# Reading a nanobody interface with Flexsi_2194

The target is the bacterial UPF0102 protein Flexsi_2194: MFTQKRGKEGEKKAEQFLRKKGYQIIARNYRTPVGEIDIIAEKNGELVFIEVKKRSSSKFGIGAEAVTAQKQNKIIRSAQLYMKRFCEGETNCRFDVISIDAKNIRHIENAFTA

The starting binder is a nanobody: QVQLVESGGALVQPGGSLRLSCAASGFSPHHVAMRWYRQAPGKEREWVAYIDLINGDTSYEDSVKGRFTISRDDARNTVYLQMNSLKPEDTAVYYCAKGYPYSDSEENMSWGQGTQVTVSS

Co-folded model of the target and the binder:
């Protein structure tokens, strides 16, 4: 219960941050049989698949914490399922990380690639 | 480019039922919500129903809640509005629109041409 409440609060902060930067939110907590994507958004015709991470300030002073290769694969596979369902032609996309700690939000564009 | 075509509008008696269809041609990776609006003569267009095409969530304007049901057929890329217990005040041109799930800005929607529903004795 406590962990879910914290994760939901972080995703809401990330969503508000993205809206201020001109993104349109398409989906929250997009679940598939192979994984979950925290936020799907769009800006300037580009789909953006976003992982929201809580950063521990005690271990990492700068930058987003790395998304494991296993998690990256699950996100990529879930994004492919999204695009198969809702895209017909070529659609530009990228994978971002939003790293949140108690005081700061960092947005890492193109944090990993398929 | 998404094109929307409404159909099923007709003249019906009060208490009757009617099903509207909104067929979409093509896909939009970001316009993943469908809405029905209606516009009665001399009135502003008003929202009627909503469906999120990702998760299936629906919502309705209060005056139609319990009488109207929005649904979808993903295989046919079509959304429906089942209208039951129709009243004369439901008389309007009905429009479907496709847009963002978390924004109701009409300027960012793709619109159909509309279908006329008339409820009179």
């Amino acid at each position: 219960m406590f962990t879910q409440k914290r994760g939901k609060e972080g995703e809401k902060k990330a969503e508000q941050f993205l809206r201020k930067k001109g993104y349109q939110i398409i989906a929250r907590n997009y679940r598939t049989p192979v994984g979950e994507i925290d936020i799907i958004a769009e800006k300037n015709g580009e789909l953006v698949f976003i992982e929201v991470k809580k950063r521990s300030s005690s271990k990492f002073g700068i930058g987003a914490e790395a998304v494991t290769a296993q998690k990256q694969n699950k996100i990529i596979r879930s994004a492919q399922l999204y695009m198969k369902r809702f895209c017909e032609g070529e659609t530009n996309c990228r994978f971002d990380v939003i790293s949140i700690d108690a005081k700061n939000i960092r947005h890492i564009e193109n944090a990993f690639t398929a | 480019q998404v094109q929307l075509v409404e159909s099923g509008g007709a003249l019906v008696q009060p208490g009757g039922s009617l099903r509207l269809s909104c067929a979409a041609s093509g896909f939009s990776p970001h316009h993943v919500a469908m809405r029905w609006y209606r516009q009665a003569p001399g009135k502003e267009r008003e929202w009627v129903a909503y469906i999120d095409l990702i998760n299936g969530d629906t919502s309705y304007e209060d005056s139609v809640k319990g009488r109207f049901t929005i649904s979808r057929d993903d295989a046919r890329n079509t959304v429906y509005l089942q209208m039951n217990s129709l009243k004369p005040e439901d008389t309007a041109v009905y429009y479907c629109a496709k847009g963002y799930p978390y924004s109701d800005s009409e300027e960012n929607m793709s619109w159909g041409q509309g279908t006329q529903v008339t409820v009179s004795s």

The site combines target strands bearing Gln24, Ile25, Ile26, Arg28, Tyr30 and Glu42, a helix bearing Tyr82, Arg85 and Phe86, and the loop after that helix. All three binder loops, CDR1 to CDR3, reach it. Numbering is sequential along each chain and follows no antibody scheme.

Every structure and effect here is computed rather than measured, and rests on how a model rates the interface. Each mutant is compared with the parent sequence, the best design so far.

## The CDR3 and CDR2 contacts

Problem: In CDR3, Tyr102 lies against the target's Ile25, Ile26 and Arg28, Asn108 grazes its Gln24, and Met109 has no steady partner. What do Y102E, N108D and M109L do together?

Solution: They give a predicted loss, with no reliable pose. Glutamate may cover the isoleucines poorly, but any of the swaps could be responsible.

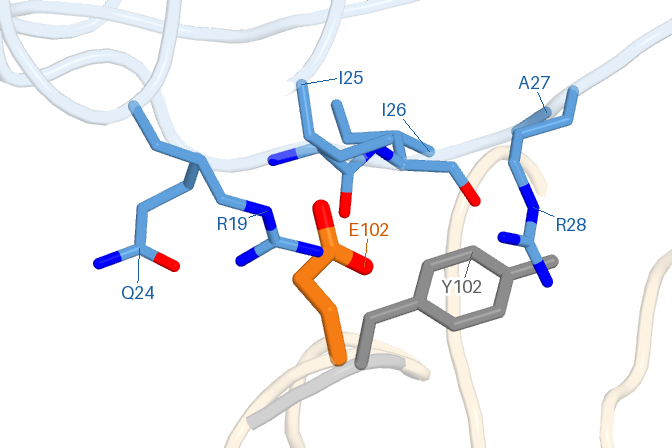
Y102E on the parent's pose, with the old side chain gray, the new one orange, and target residues including Ile25, Ile26 and Arg28 blue. These views use one predicted model apiece and draw its polar contacts as dashes; the text goes by what most predictions agree on, which may be fewer bonds.

Problem: CDR2's Ile54 touches the target's Ile26, Ala27, Tyr30, Tyr82 and Phe86, while CDR3's Glu107 and Asn108 make little or no contact. How do I54V, E107S and N108S fare?

Solution: This mutant is predicted to strengthen binding and becomes the parent sequence. Val54 keeps the target's Tyr30 and Phe86, and neither serine makes lasting contact. Valine may fit the rings more easily, though this mutant alone cannot assign credit.

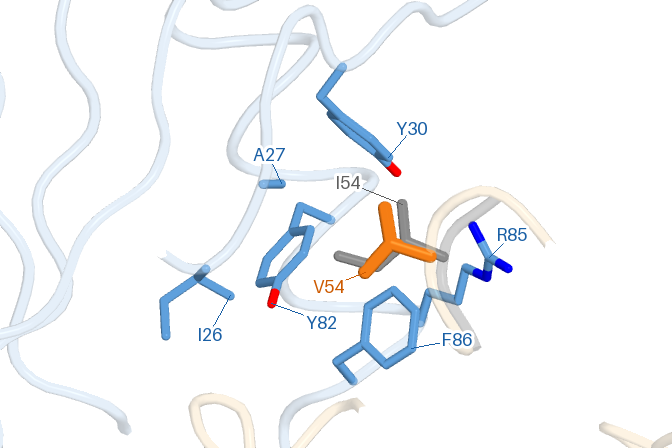
I54V beside the target's Tyr30, Tyr82 and Phe86.

Problem: CDR3's Tyr100 rests on the target's Gln24 and Ile26 and hydrogen-bonds to its Glu42. What follows from Y100F?

Solution: A large predicted loss follows, and the binder cannot be placed confidently. Only the hydroxyl is removed, which suggests that its bond to the carboxylate anchors the loop.

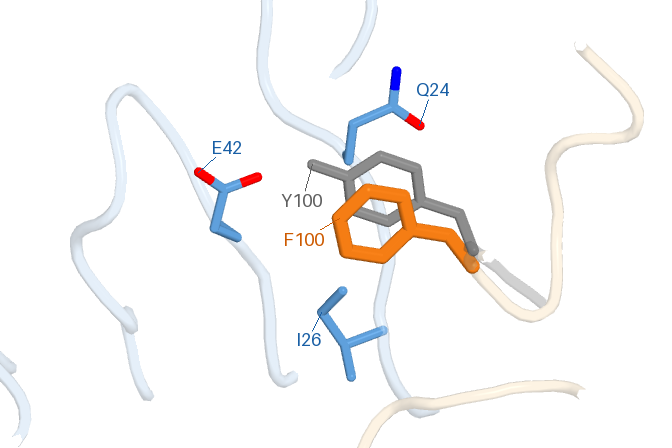
Y100F on the parent's pose, near the target's Gln24, Ile26 and Glu42.

Problem: The binder's Val54 meets the target's Tyr30 and Phe86, Tyr100 bonds to its Glu42, and Tyr102 covers its Ile25 and Arg28. What about V54D, Y100W and Y102M?

Solution: Binding is predicted to weaken greatly, and no dependable pose emerges. A charge among aromatic rings and the removal of both tyrosines are all plausible causes.

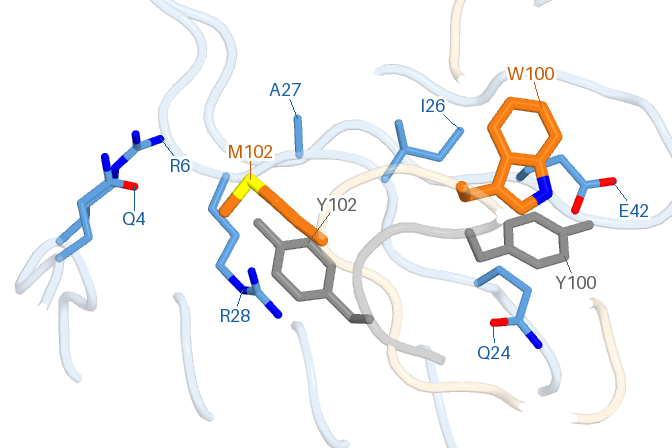
Y100W and Y102M with the target's Gln24, Ile26, Arg28 and Glu42.

## CDR1 and the patch around the target's Gln24

Problem: CDR1's Phe27 touches the target's Phe86, Cys87 and Glu88. CDR2's Leu53 bonds through its backbone to the target's Arg85, and CDR3's Ser103 brushes the target's Gln24. What do F27H, L53H and S103N bring?

Solution: They bring a predicted loss. His27 and Asn103 hydrogen-bond to the target's Glu88 and Gln24, respectively, and His53 meets its Phe86. However, the pose shifts, and the binder's Pro29 and Val32 lose contacts, which may outweigh the new bonds.

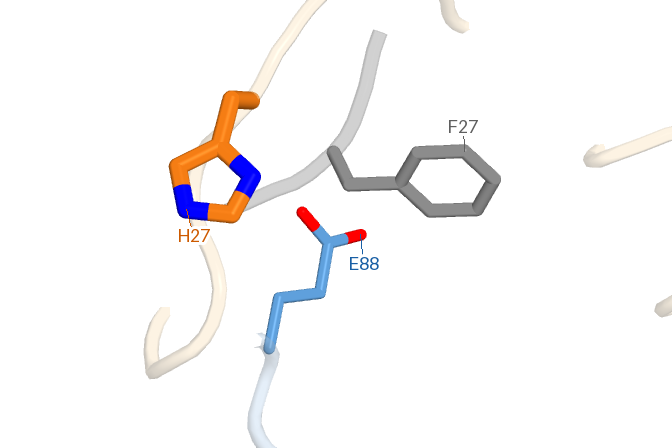
F27H near the target's Glu88, with the parent laid onto the new pose.

Problem: CDR1's His30 sits against the target's Glu42 and Leu47. How does H30K change things?

Solution: The predicted loss is large and the pose uncertain. Lysine could pair with glutamate, but a flexible, charged chain apparently substitutes poorly for a ring here.

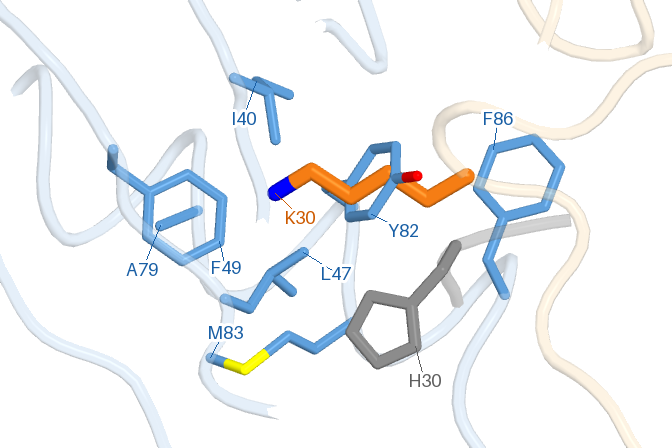
H30K on the parent's pose, with the target's Leu47, Tyr82 and Phe86.

Problem: The binder's Ser103 only just reaches the target's Gln24. What does S103D do?

Solution: It yields a predicted gain and joins the parent sequence. Asp103 presses against that glutamine and hydrogen-bonds to it, probably because a carboxylate reaches farther than serine and readily accepts a bond from an amide.

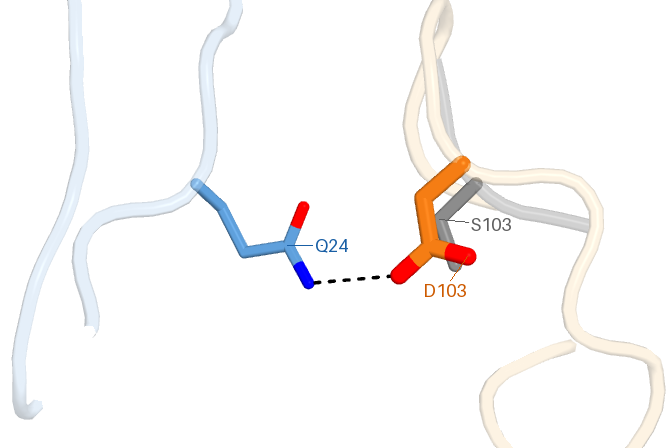
S103D beside the target's Gln24.

Problem: The binder's Tyr100 still contacts the target's Gln24, Ile26 and Glu42. Where does Y100H lead?

Solution: It is predicted to weaken binding sharply, leaving no trustworthy pose. Histidine can donate a hydrogen bond, but may be too short to reach the glutamate.

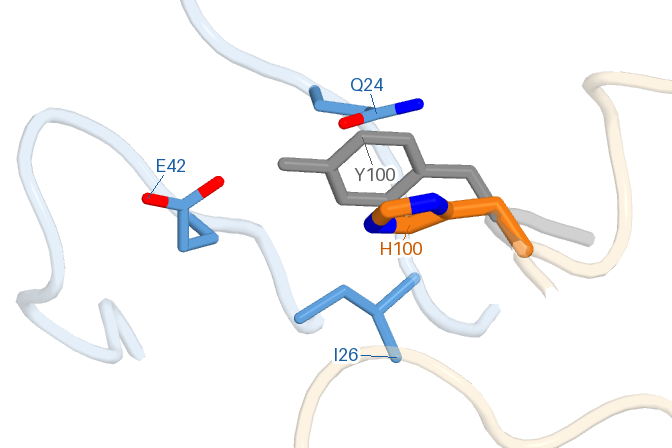
Y100H with the target's Gln24, Ile26 and Glu42.

Problem: CDR1's Pro29 nestles against the target's Leu47 and Cys87, and its backbone bonds to the target's Tyr82. What is the effect of P29W?

Solution: The result is a large predicted loss, with the placement unresolved. Proline is compact and restrains the backbone, so tryptophan may both crowd the site and loosen the loop.

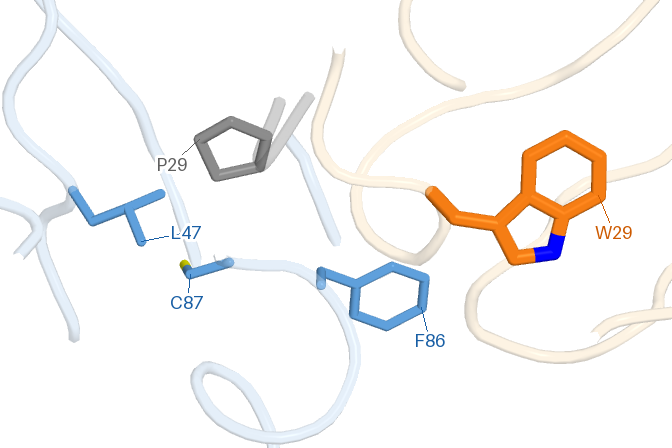
P29W on the parent's pose, near the target's Leu47, Phe86 and Cys87.

Problem: The binder's Tyr100 combines packing on the target's Gln24 and Ile26 with a bond to its Glu42. How does Y100W compare?

Solution: Predicted binding is far weaker, and no pose is convincing. The bulkier indole holds its donor in a different place, so the site seems to need tyrosine's geometry.

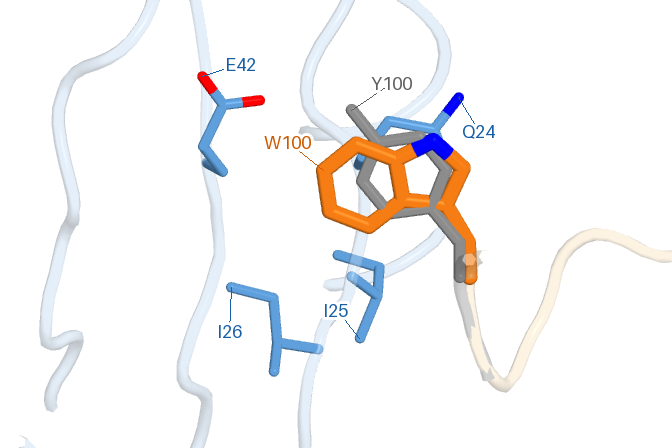
Y100W with the target's Gln24, Ile25, Ile26 and Glu42.

Problem: The binder's Pro29 contacts the target's Leu47, Tyr82 and Cys87, His30 its Ile26 and Glu42, and Tyr102 its Ile25 and Arg28. What comes of P29M, H30W and Y102D?

Solution: Together they cause a large predicted loss. In a shifted pose, Met29 and Trp30 engage the region around the target's Phe86, and Asp102 forms a salt bridge with its Arg28. The binder's Phe27, Val32 and Leu53 lose contacts, so attractive new pairings may come at the expense of the overall fit.

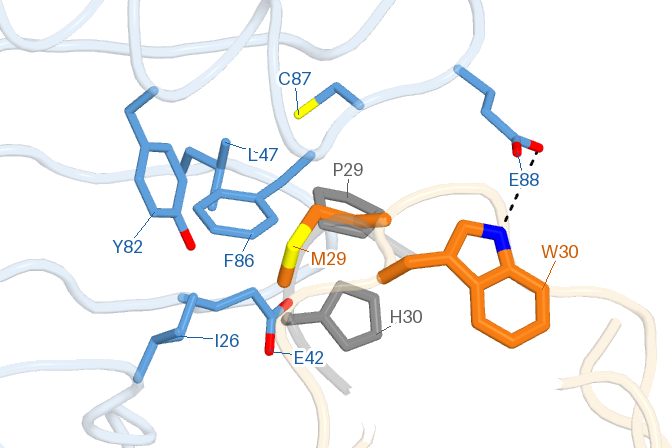
P29M and H30W with the target's Ile26, Phe86, Cys87 and Glu88.

## Around the target's Phe86

Problem: CDR1's Ser28 lightly brushes the target's Phe86. What happens with S28F?

Solution: The swap is predicted to weaken binding. Phe28 finds no stable partner, and neighbouring Pro29 loses the target's Leu47 and Tyr82, suggesting a disturbed loop.

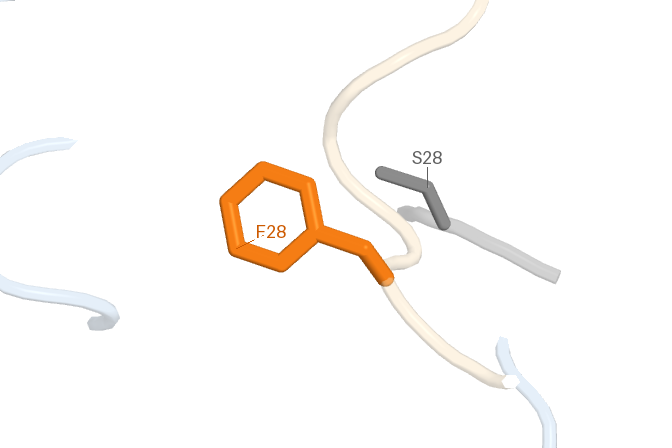
S28F, with no target residue close enough to draw.

Problem: The binder's Val54 lies against the target's Tyr30, Tyr82 and Phe86, with a backbone bond to its Arg85. What does V54I do alone?

Solution: It produces a predicted loss. Ile54 keeps those partners and adds the target's Ile26 and Ala27, so more contact need not help. The binder's His30 loses that same Ile26, hinting that the extra methyl group nudges the fit.

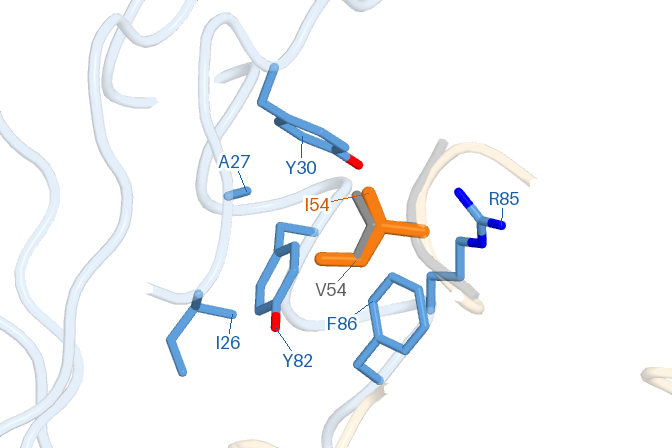
V54I among the target's Ile26, Ala27, Tyr30, Tyr82 and Phe86.

Problem: The binder's Ser28 remains at the fringe of the target's Phe86. How does S28D fare?

Solution: A loss is predicted. Asp28 also only skims that ring, while the binder's Pro29 and His30 adjust their packing. The contacts offer no clear explanation.

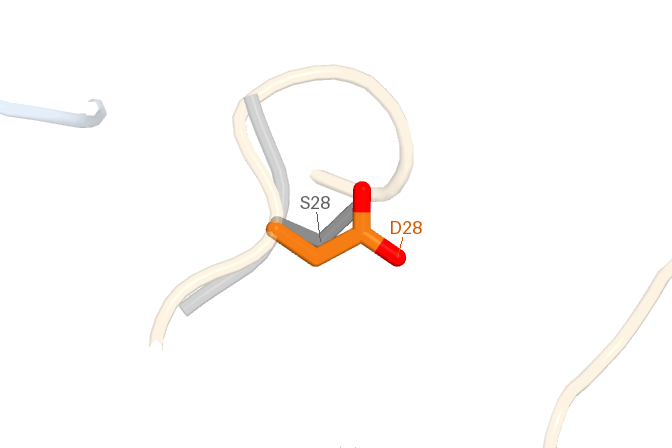
S28D, with no target residue within drawing range.

## The target's strands and adjoining loops

Problem: The binder's Tyr102 rests on the target's Ile25 and Arg28. What does Y102W do?

Solution: It is predicted to weaken binding greatly, and the model settles on no firm pose. Being aromatic is apparently insufficient, and tyrosine's size or hydroxyl may matter.

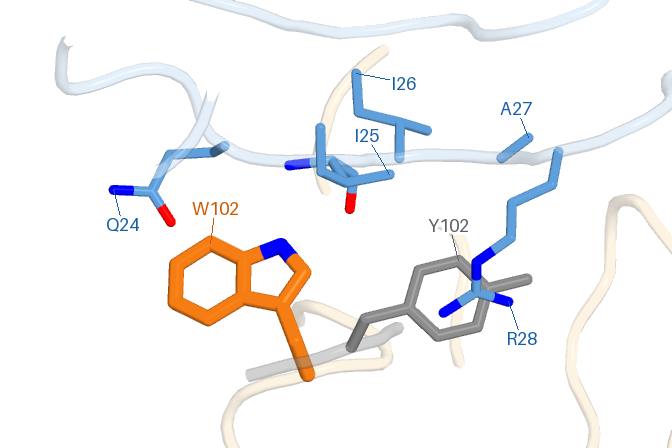
Y102W with the target's Ile25, Ile26 and Arg28.

Problem: The binder's His30 now touches the target's Ile26 and Glu42. What follows from H30F?

Solution: A predicted gain carries this swap into the parent sequence. Phe30 contacts the target's Glu42, Gly45, Leu47 and Thr91, and adjacent Pro29 picks up its Phe86. A somewhat larger, nonpolar ring probably fills this space better.

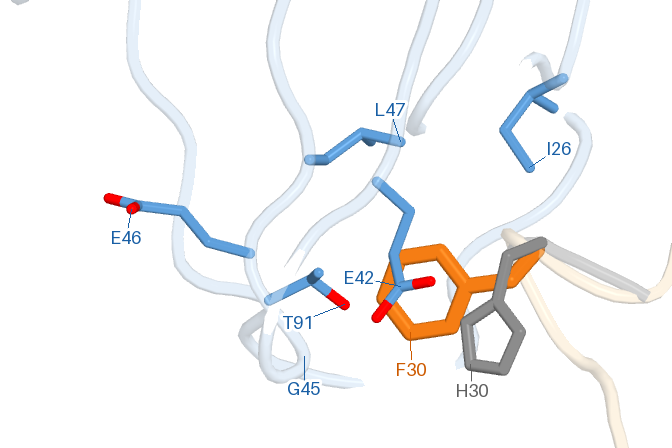
H30F among the target's Glu42, Gly45, Leu47 and Thr91.

Problem: CDR1's Gly26 grazes the target's Glu88, Phe30 occupies the patch around its Leu47, and CDR3's Tyr102 covers its Ile25 and Arg28. How do G26Y, F30L and Y102I fare?

Solution: This mutant suffers a large predicted loss and lacks a reliable pose. It removes two contacting rings and a flexible glycine, whose separate effects are unknown.

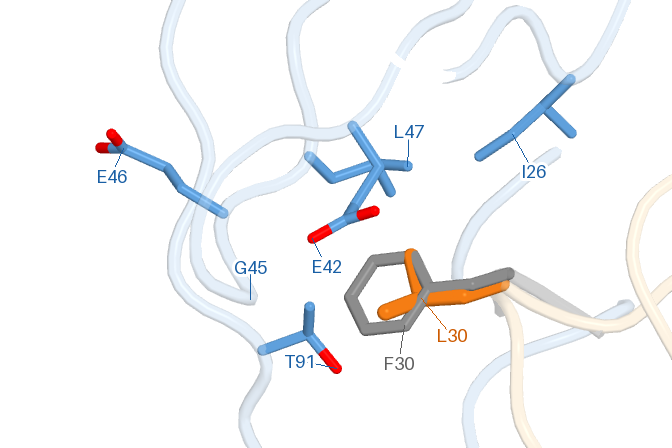
F30L with the target's Glu42, Gly45, Leu47 and Thr91.

Problem: The binder's Ser28 still makes only glancing contact with the target's Phe86. What about S28R?

Solution: Binding is predicted to weaken. The arginine gains no lasting contact, and backbone bonds from the binder's Pro29 and Val54 to the target's Tyr82 and Arg85 disappear. Small serine may simply suit the loop's shape.

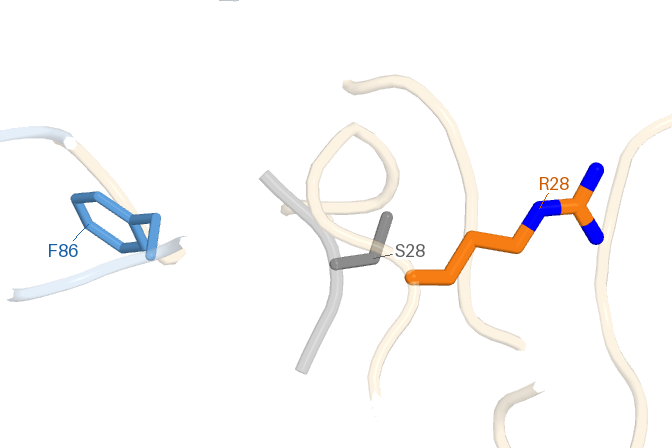
S28R near the target's Phe86.

Problem: The binder's Phe30 sits by the target's Leu47, Tyr102 lies on its Ile25 and Arg28, and Asp103 bonds to its Gln24. What do F30H, Y102R and D103S do?

Solution: They give a large predicted loss, with the pose in doubt. Two favorable swaps are undone, and the new arginine may be repelled by the target's Arg28.

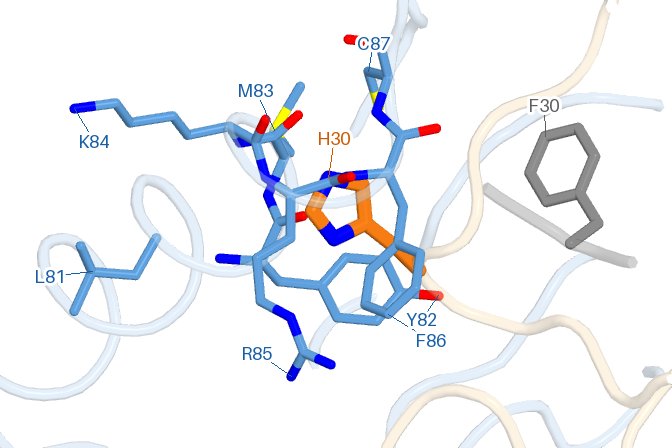
F30H on the parent's pose, with the target's Tyr82, Arg85 and Phe86.

## The whole interface

The best design carries H30F, I54V, S103D, E107S and N108S. Its modelled interface is confident, and its predicted gain over the start is large.

Its sequence is: QVQLVESGGALVQPGGSLRLSCAASGFSPFHVAMRWYRQAPGKEREWVAYIDLVNGDTSYEDSVKGRFTISRDDARNTVYLQMNSLKPEDTAVYYCAKGYPYDDSESSMSWGQGTQVTVSS

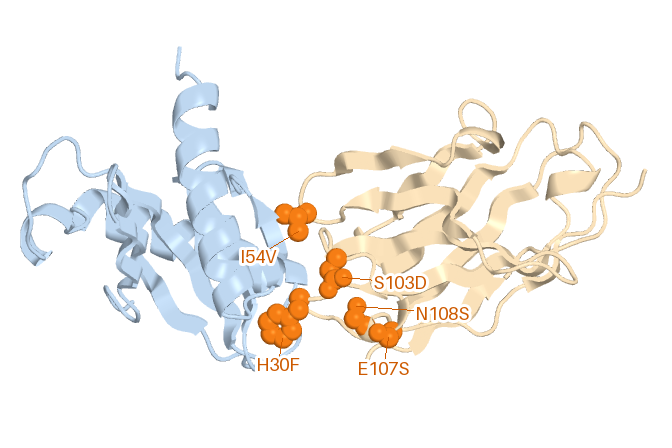
The final complex, with the target pale blue, the binder pale orange and side chains that differ from the start as orange spheres.

In CDR3, the predictions favor Tyr100, whose hydroxyl appears to reach the target's Glu42 in a way that phenylalanine, histidine and tryptophan cannot match. They also favor Tyr102 over the target's Ile25 and Arg28, although only tryptophan is tested there alone, and Asp103 as a hydrogen-bond partner for its Gln24.

In CDR1 and CDR2, they favor closely fitted nonpolar side chains: compact Pro29 by the target's Phe86 and Cys87, aromatic Phe30 by its Leu47, and small, branched Val54 among its Tyr30, Tyr82 and Phe86. They argue against bulk at binder position 29, lysine at 30, isoleucine at 54, large or charged replacements for Ser28, and new polar contacts that come with a shifted pose.